Mutating a nanobody against a Skermanella lipoprotein

The target was the ABC-type transport auxiliary lipoprotein component domain-containing protein from Skermanella.

Target sequence: MAKFTWGLLLVIPLVAGCAETRPPPNLHVLSSLPRDAASGPGSPAAARGPVVGVEQANIPEYLDRPEIVVRTSANTLELTQGDRWGQRLQGDVTRVVADNLRGLLPSDNVFVLPLRRREMVAMTVGVDITSFERDASGNAVLNAYWTVLDGQTEAVRAGARARYVEPVEGEGADATVAAMTRTLASLSRDIAAGIKRAGSRK

Starting nanobody, numbered sequentially along the chain: EVQLVESGGGLVQPGRSLTLSCAASGFTENINYVGWYRQAPGKQRELVAAIIAENTRYADSVKGRFTISRDNAKNSIYLQMNSLRPEDTALYYCAAVEFGIDPKDYWGQGTQVTVSS

Co-folded model of the target and the binder:
């Protein structure tokens, strides 16, 4: 019986320690509108402005994930590989809307809810997203409803169903997120206009 | 003209369930917010639950106990109230909002819910 496997023992050097070192994912966040230094926080009028509370945004279940979603056809979604949200999308949308409103309104007093002293809230903002992704045409598309409620009676003071479209300029998730950021800026401008009209009452 | 008529209120024991109904008529495509509000004696009116698009919103005090739903074929809005508590005692109003440059609210007359042992 000649099992002299002379040198065939070399054929099974199992590198059992072939640890796959995967690069960490690139992390992305949405960005707020740039603030004008002349109209920035700290003006006496803005410090005395009405308190605006921003509710946590509602997002569809398919967007509630760490991966960045891209729509490749009417009924097909693709998840990015190697690119992820740096925080939950719901919270990032909420933060960016609040930050944008703080820069767009004559009030520094824009906060994400809940607040300890809810009786001080003049108005609350709600955002209800129905879709928010890059589409097959190369556009970032945001479909949302937004509302402004009276902070005490919770009656609706302003609201709309809206659609925002921004071209994705460039490649990769970076360009997608930049375009998504611009759609949120447009949403925030509409909300700010609604708040200003509700504040005028007349 | 948009009209809202609530029904289904009454006296119930704590821990029991009740379903409120709101018959709606005259809705336009710009009615994009429907909801239930309540007002207890000596308190301000508060939102209980709302539907915007396909999303629901609930007051913290009712999450997990109350469910808002809508049946477009019957032009009806429902509030299923489970595990009722004495603190849920209030006059309950159905509301709808027509979105636009000047949003317009529509309110029913309300239906009383009393939770008492």
């Amino acid at each position: 019986m000649a099992k002299f496997t002379w040198g065939l023992l070399l054929v099974i050097p199992l590198v059992a320690g072939c640890a796959e070192t995967r690069p960490p994912p690139n992390l992305h966040v949405l960005s707020s509108l740039p603030r004008d230094a002349a109209s920035g926080p700290g003006s006496p009028a803005a410090a005395r402005g009405p308190v605006v509370g921003v509710e946590q945004a509602n997002i569809p279940e398919y967007l509630d994930r760490p991966e960045i979603v891209v729509r490749t056809s009417a009924n097909t979604l693709e998840l990015t590989q190697g690119d992820r949200w740096g925080q939950r999308l719901q919270g990032d949308v909420t933060r960016v809307v609040a930050d944008n409103l703080r820069g767009l309104l004559p009030s520094d007093n824009v906060f994400v809810l809940p607040l300890r002293r809810r009786e001080m809230v003049a108005m609350t903002v709600g955002v209800d997203i129905t879709s928010f992704e890059r589409d097959a045409s190369g556009n970032a598309v945001l479909n949302a409803y937004w509302t402004v409620l009276d902070g005490q009676t919770e009656a609706v003071r302003a609201g709309a169903r809206a659609r925002y479209v921004e071209p994705v300029e460039g490649e990769g998730a970076d360009a997608t997120v930049a375009a998504m950021t611009r759609t949120l800026a447009s949403l925030s401008r509409d909300i700010a206009a609604g708040i200003k009209r509700a504040g005028s009452r007349k | 003209e948009v009209q809202l008529v609530e029904s289904g209120g009454g006296l119930v024991q704590p821990g029991r369930s009740l379903t409120l109904s709101c018959a709606a008529s005259g809705f336009t495509e710009n009615i994009n917010y429907v909801g239930w509000y309540r007002q207890a004696p000596g308190k301000q009116r508060e939102l209980v639950a709302a539907i915007i698009a396909e999303n629901t919103r609930y007051a913290d005090s009712v999450k997990g106990r109350f469910t808002i739903s809508r049946d477009n074929a019957k032009n009806s809005i429902y509030l299923q109230m489970n595990s009722l508590r004495p603190e849920d005692t209030a006059l309950y109003y159905c509301a709808a909002v027509e979105f636009g440059i000047d949003p317009k609210d529509y309110w029913g007359q309300g239906t009383q819910v009393t939770v008492s042992s």

All structures and binding outcomes described here were predicted by computer, not measured.

Mutant 1. Ile52→Arg changed a CDR2 residue that rested against the target's Asp128 and Tyr145. The mutant was expected to bind about as well as the starting design, which remained the parent sequence. Arg52 formed salt bridges with target Glu55 and Asp128 and a hydrogen bond to Thr147, while the binder's Arg57 left Asp128 for target Glu55 and Glu154. The cost of burying more charge may have offset the new pairings.

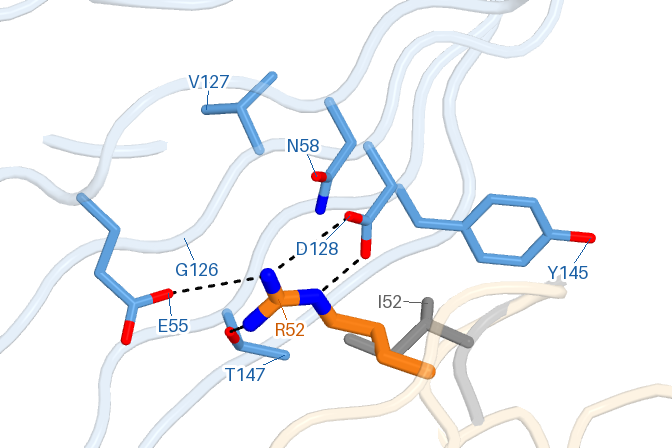
Ile52→Arg, with the old side chain in gray, the new one in orange, and target residues including Glu55, Asp128, Tyr145 and Thr147 in blue. Throughout, dashed lines are the polar contacts of just the one model drawn; the text follows the consensus of the predictions, so the two can differ.

Mutant 2. In CDR1, Glu29→Pro replaced a residue that only grazed the target's Arg161. This mutant was expected to be a stronger binder and became the parent sequence. Pro29 made no lasting contact with the target, so contacts did not explain the gain, though proline may have influenced the shape of the loop.

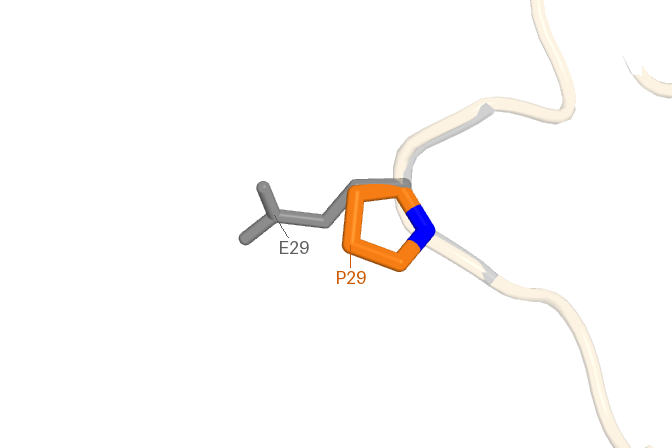
Glu29→Pro, with no target residue near enough to be drawn.

Mutant 3. Tyr33→Leu in CDR1 was paired with Ile101→Glu in CDR3. The tyrosine had leaned on the target's Val156, and the isoleucine on Arg197 in a target helix. A weaker binder was expected, and neither mutation was kept. Leu33 scarcely reached Val156, Glu101 made a backbone hydrogen bond to target Arg201, and the binder's Glu46 lay close to target Glu154. Looser packing and repulsion between the two acids could both have contributed.

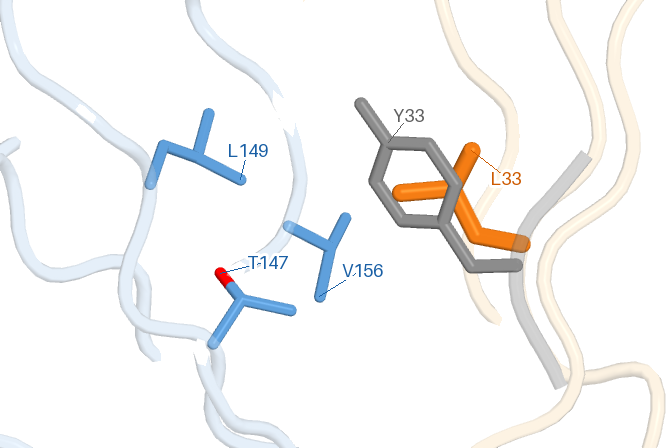
Tyr33→Leu beside target Thr147, Leu149 and Val156.

Mutant 4. Ile101→Leu and Asp105→Leu both fell in CDR3, where Ile101 lay against the target's Arg197 and Asp105 had no regular partner. The result was expected to be a weaker binder, so the parent sequence stood. Leu101 only brushed Arg197, and Leu105 found no steady contact. Although the binder's Gln44 reached target Thr153, its Asn55, Phe99 and Pro103 lost their respective contacts with target Asp128, Thr147 and Arg157. This suggested a shifted fit, which either mutation might have caused.

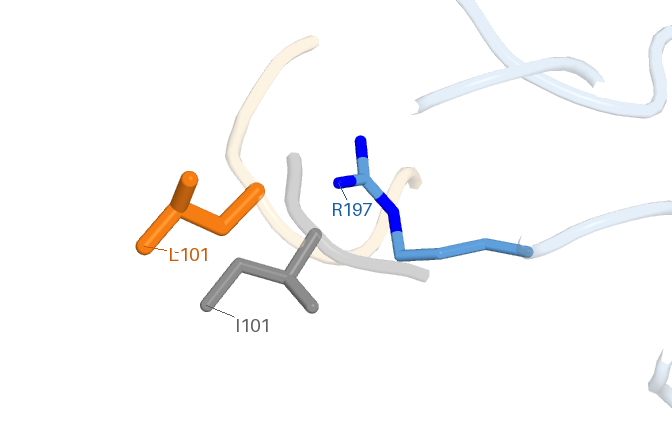
Ile101→Leu near target Arg197.

Mutant 5. Ile52→Thr put a smaller, polar side chain where isoleucine met the target's Asp128 and Tyr145. The mutant was expected to be a far weaker binder and was set aside. It could not be placed reliably on the target, leaving its contacts unknown. Since arginine had been tolerated here, the trouble may have been threonine's short reach more than its polarity.

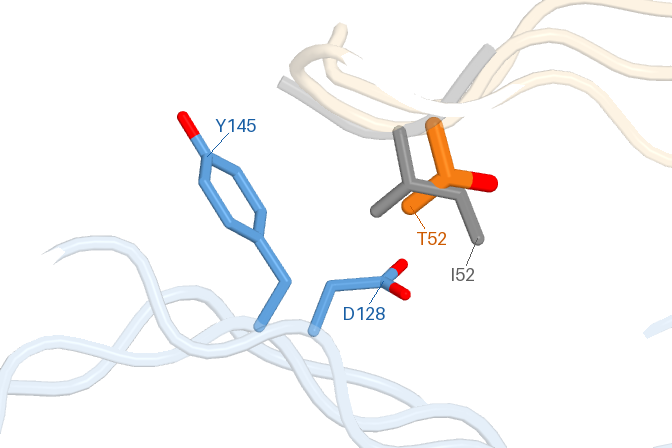
Ile52→Thr with target Asp128 and Tyr145.

Mutant 6. Pro103→Val altered a CDR3 residue lying on Arg157 and Ala158 of a target strand. The prediction was for a stronger binder, and Val103 joined Pro29 in the parent sequence. Valine kept both contacts and added target Val156, although the binder's Asn55 slipped off target Asp128. Its branched, nonpolar side chain probably covered this stretch of strand better than the proline ring had.

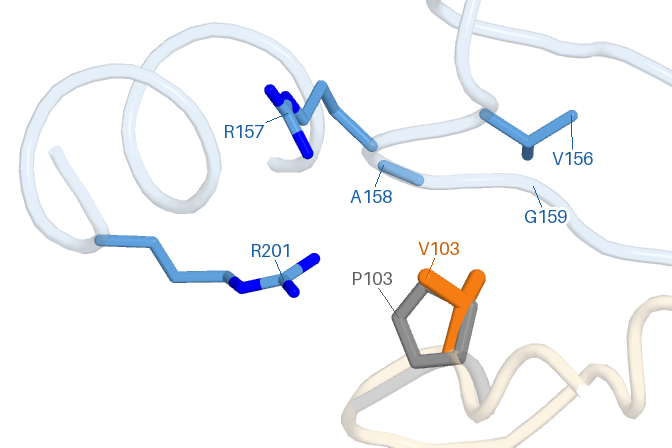
Pro103→Val alongside target Val156, Arg157, Ala158 and Gly159.

Mutant 7. Arg57→Gln removed the charge from a CDR2 residue that formed a salt bridge with the target's Asp128. Predicted binding was essentially unchanged, and the parent sequence kept its arginine. Gln57 made only glancing contact with target Asn58 and Asp128. The bridge apparently added little on balance, as often happens when water competes for both charges.

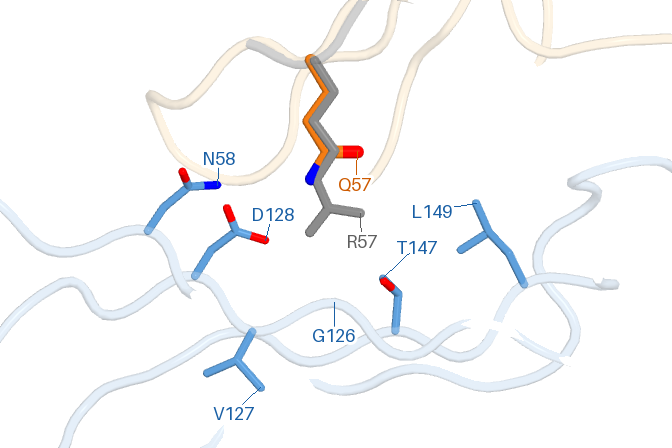
Arg57→Gln near target Asn58, Asp128, Thr147 and Leu149.

Mutant 8. Ala53→Leu in CDR2 came with Phe99→Leu in CDR3. The alanine had touched the target's Tyr145, and the phenylalanine had covered its Gly159 and Ala160. This combination was expected to be a much weaker binder and was dropped. Both leucines met Tyr145, and Leu99 kept Gly159 but not Ala160. The binder's Gly100 gained a backbone hydrogen bond with Gly159, its Arg57 switched from target Asp128 to Glu55, and its Tyr37 lost both packing and a hydrogen bond at target Glu154. Extra bulk at 53 or loss of the flat ring at 99 may have tilted the nanobody.

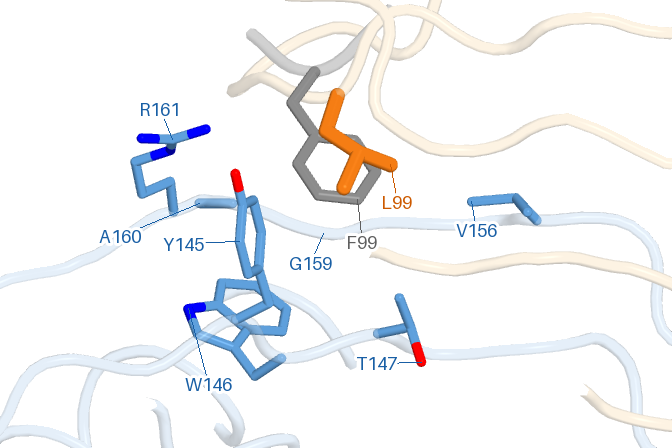
Phe99→Leu among target Tyr145, Thr147, Gly159 and Ala160.

Mutant 9. Asn32→Glu introduced an acid at a CDR1 position resting on the target's Tyr145. The mutant was expected to be neither a stronger nor a weaker binder and was not carried forward. Glu32 hydrogen-bonded to Tyr145 and reached target Arg161, and the binder's Asn55, Arg57 and Phe99 also gained contacts. These may only have repaid the cost of stripping water from the carboxylate.

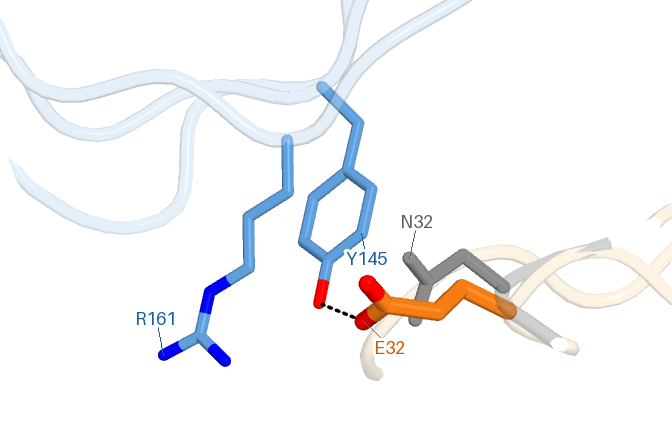
Asn32→Glu next to target Tyr145 and Arg161.

Mutant 10. Pro29→Glu restored the original CDR1 residue, and Asp105→Thr removed a charge from CDR3. Neither outgoing residue had a stable target contact. Expected to be a stronger binder, this mutant became the parent sequence. Glu29 remained free of the target, and Thr105 just grazed its Val156. In the binder's framework, Gln44 settled against target Thr153 and Leu47 made a backbone hydrogen bond with it, while Arg57 in CDR2 traded target Asp128 for Glu55. A small reseating of the nanobody may have helped, but neither mutation was tested alone in this background.

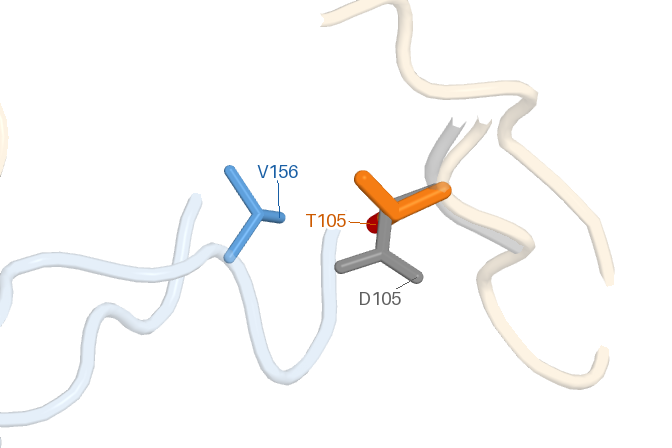
Asp105→Thr near target Val156.

Mutant 11. Ile52→Tyr and Arg57→Ile were made together in CDR2. Ile52 had touched the target's Tyr145, while Arg57 had formed salt bridges with target Glu55 and Glu154 and lain on Leu149, near the like-charged Arg118. A far weaker binder was expected, and the parent sequence was retained. Tyr52 hydrogen-bonded to target Asp128 and contacted Tyr145 and Thr147, but Ile57 had no steady partner. The lost salt bridges or an awkward fit of the ring could have been responsible.

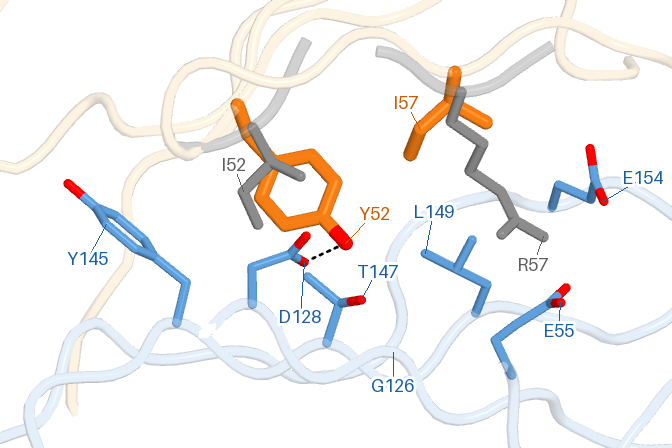
Ile52→Tyr and Arg57→Ile with target Glu55, Asp128, Tyr145, Leu149 and Glu154.

Mutant 12. Ile101→Met lengthened a CDR3 side chain that now only skimmed the target's Arg197. No real change in binding was predicted, so isoleucine stayed. Met101 made a backbone hydrogen bond to Arg197, which seemingly counted for little at this peripheral site.

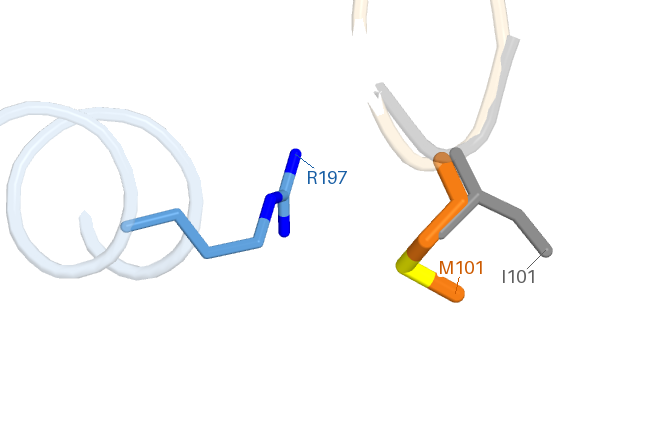
Ile101→Met beside target Arg197.

Mutant 13. Ile101→Val shortened the same side chain, with its light touch on the target's Arg197. The mutant was expected to be a comparable binder and was not adopted. Val101 touched Arg197 just as faintly, suggesting that there had been little packing to lose.

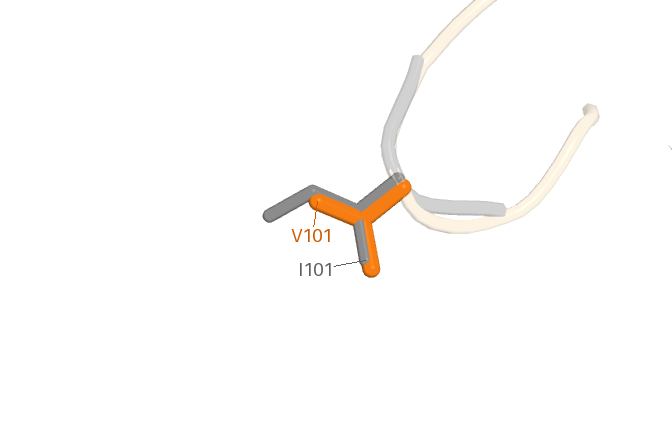
Ile101→Val, with no target residue close enough to be shown.

Mutant 14. Tyr33→Val removed the CDR1 ring that sat against the target's Val156. Expected binding stayed level with that of the parent sequence, which was kept. Val33 made only slight contact with target Thr147, and the binder's Ile52 moved from target Tyr145 to Thr147. The ring appeared dispensable in this background, perhaps because nearby packing adjusted.

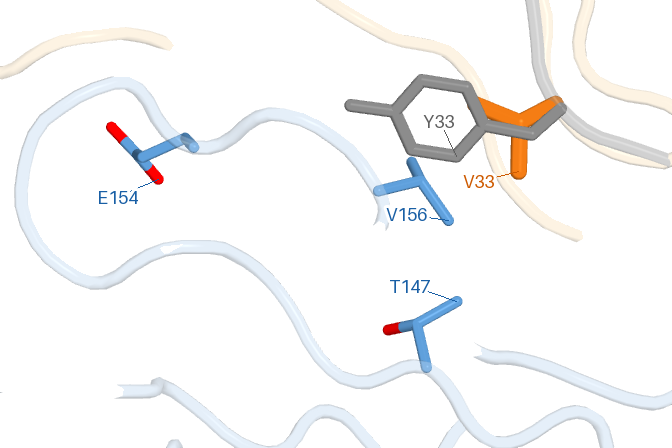
Tyr33→Val near target Thr147, Glu154 and Val156.

Mutant 15. Ala53→Leu was combined with Arg57→Trp in CDR2. The alanine had rested on the target's Tyr145, and the arginine had paired with its Glu55 and Glu154 and touched Leu149. The mutant was expected to be a much weaker binder and was discarded. Leu53 contacted target Thr130 and Tyr145, whereas Trp57 hardly reached the two glutamates. The binder's Gln44 and Leu47 let go of target Thr153, with Leu47 bonding to Glu154 instead, and its Asn55 left target Asn58. Lost charge pairing, crowding at 53, or both were plausible causes.

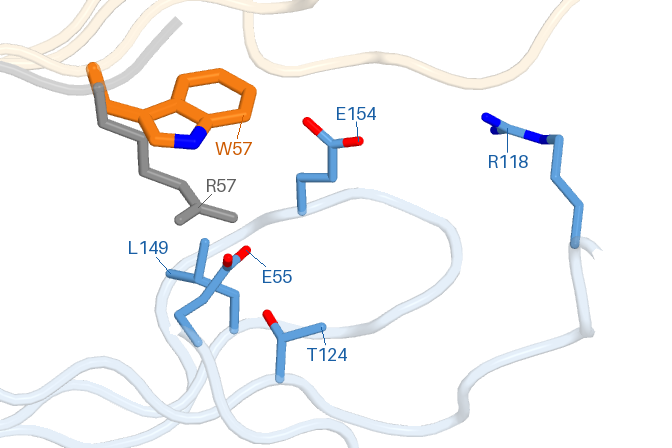
Arg57→Trp among target Glu55, Arg118, Leu149 and Glu154.

The best design was mutant 10, which differed from the start only by Pro103→Val and Asp105→Thr. It was expected to be a far stronger binder than the starting nanobody, and its interface was modelled with confidence.

Final sequence: EVQLVESGGGLVQPGRSLTLSCAASGFTENINYVGWYRQAPGKQRELVAAIIAENTRYADSVKGRFTISRDNAKNSIYLQMNSLRPEDTALYYCAAVEFGIDVKTYWGQGTQVTVSS

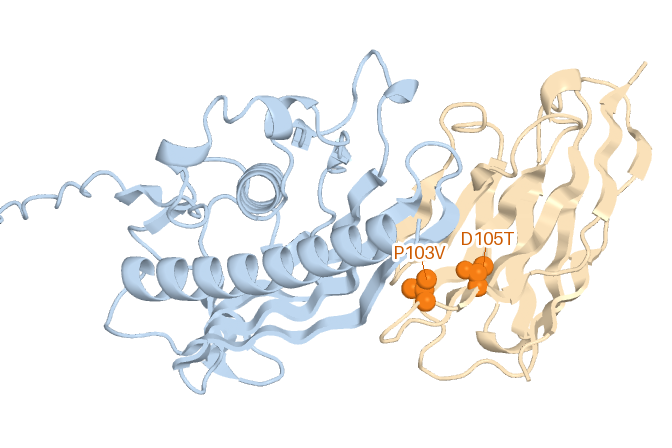
The whole final complex, with the target in pale blue, the binder in pale orange and the side chains that differ from the start as orange spheres.

Against this target, the predictions favored nonpolar cover for the strand from Val156 to Ala160. The binder supplied it through Tyr33, Val97, Phe99 and position 103, where valine did better than proline. Beside this patch, framework residues Tyr37, Gln44 and Leu47 held target Thr153 to Ala155 through packing and hydrogen bonds to the backbone. The binder's Asn32, Ile52 and Ala53 gathered around target Tyr145, while its Asn55 and Arg57 offered polar and positive partners to the target's acidic Asp128, Glu55 and Glu154.

At binder position 52, the predictions favored isoleucine or arginine over threonine. They also leaned toward a small residue at 53, an aromatic ring at 99 and arginine over a hydrophobic residue at 57, although that evidence came only from double mutants, and glutamine was tolerated at 57 in an earlier parent sequence. Extra polar contacts from binder positions 32, 52 and 101 brought no predicted gain.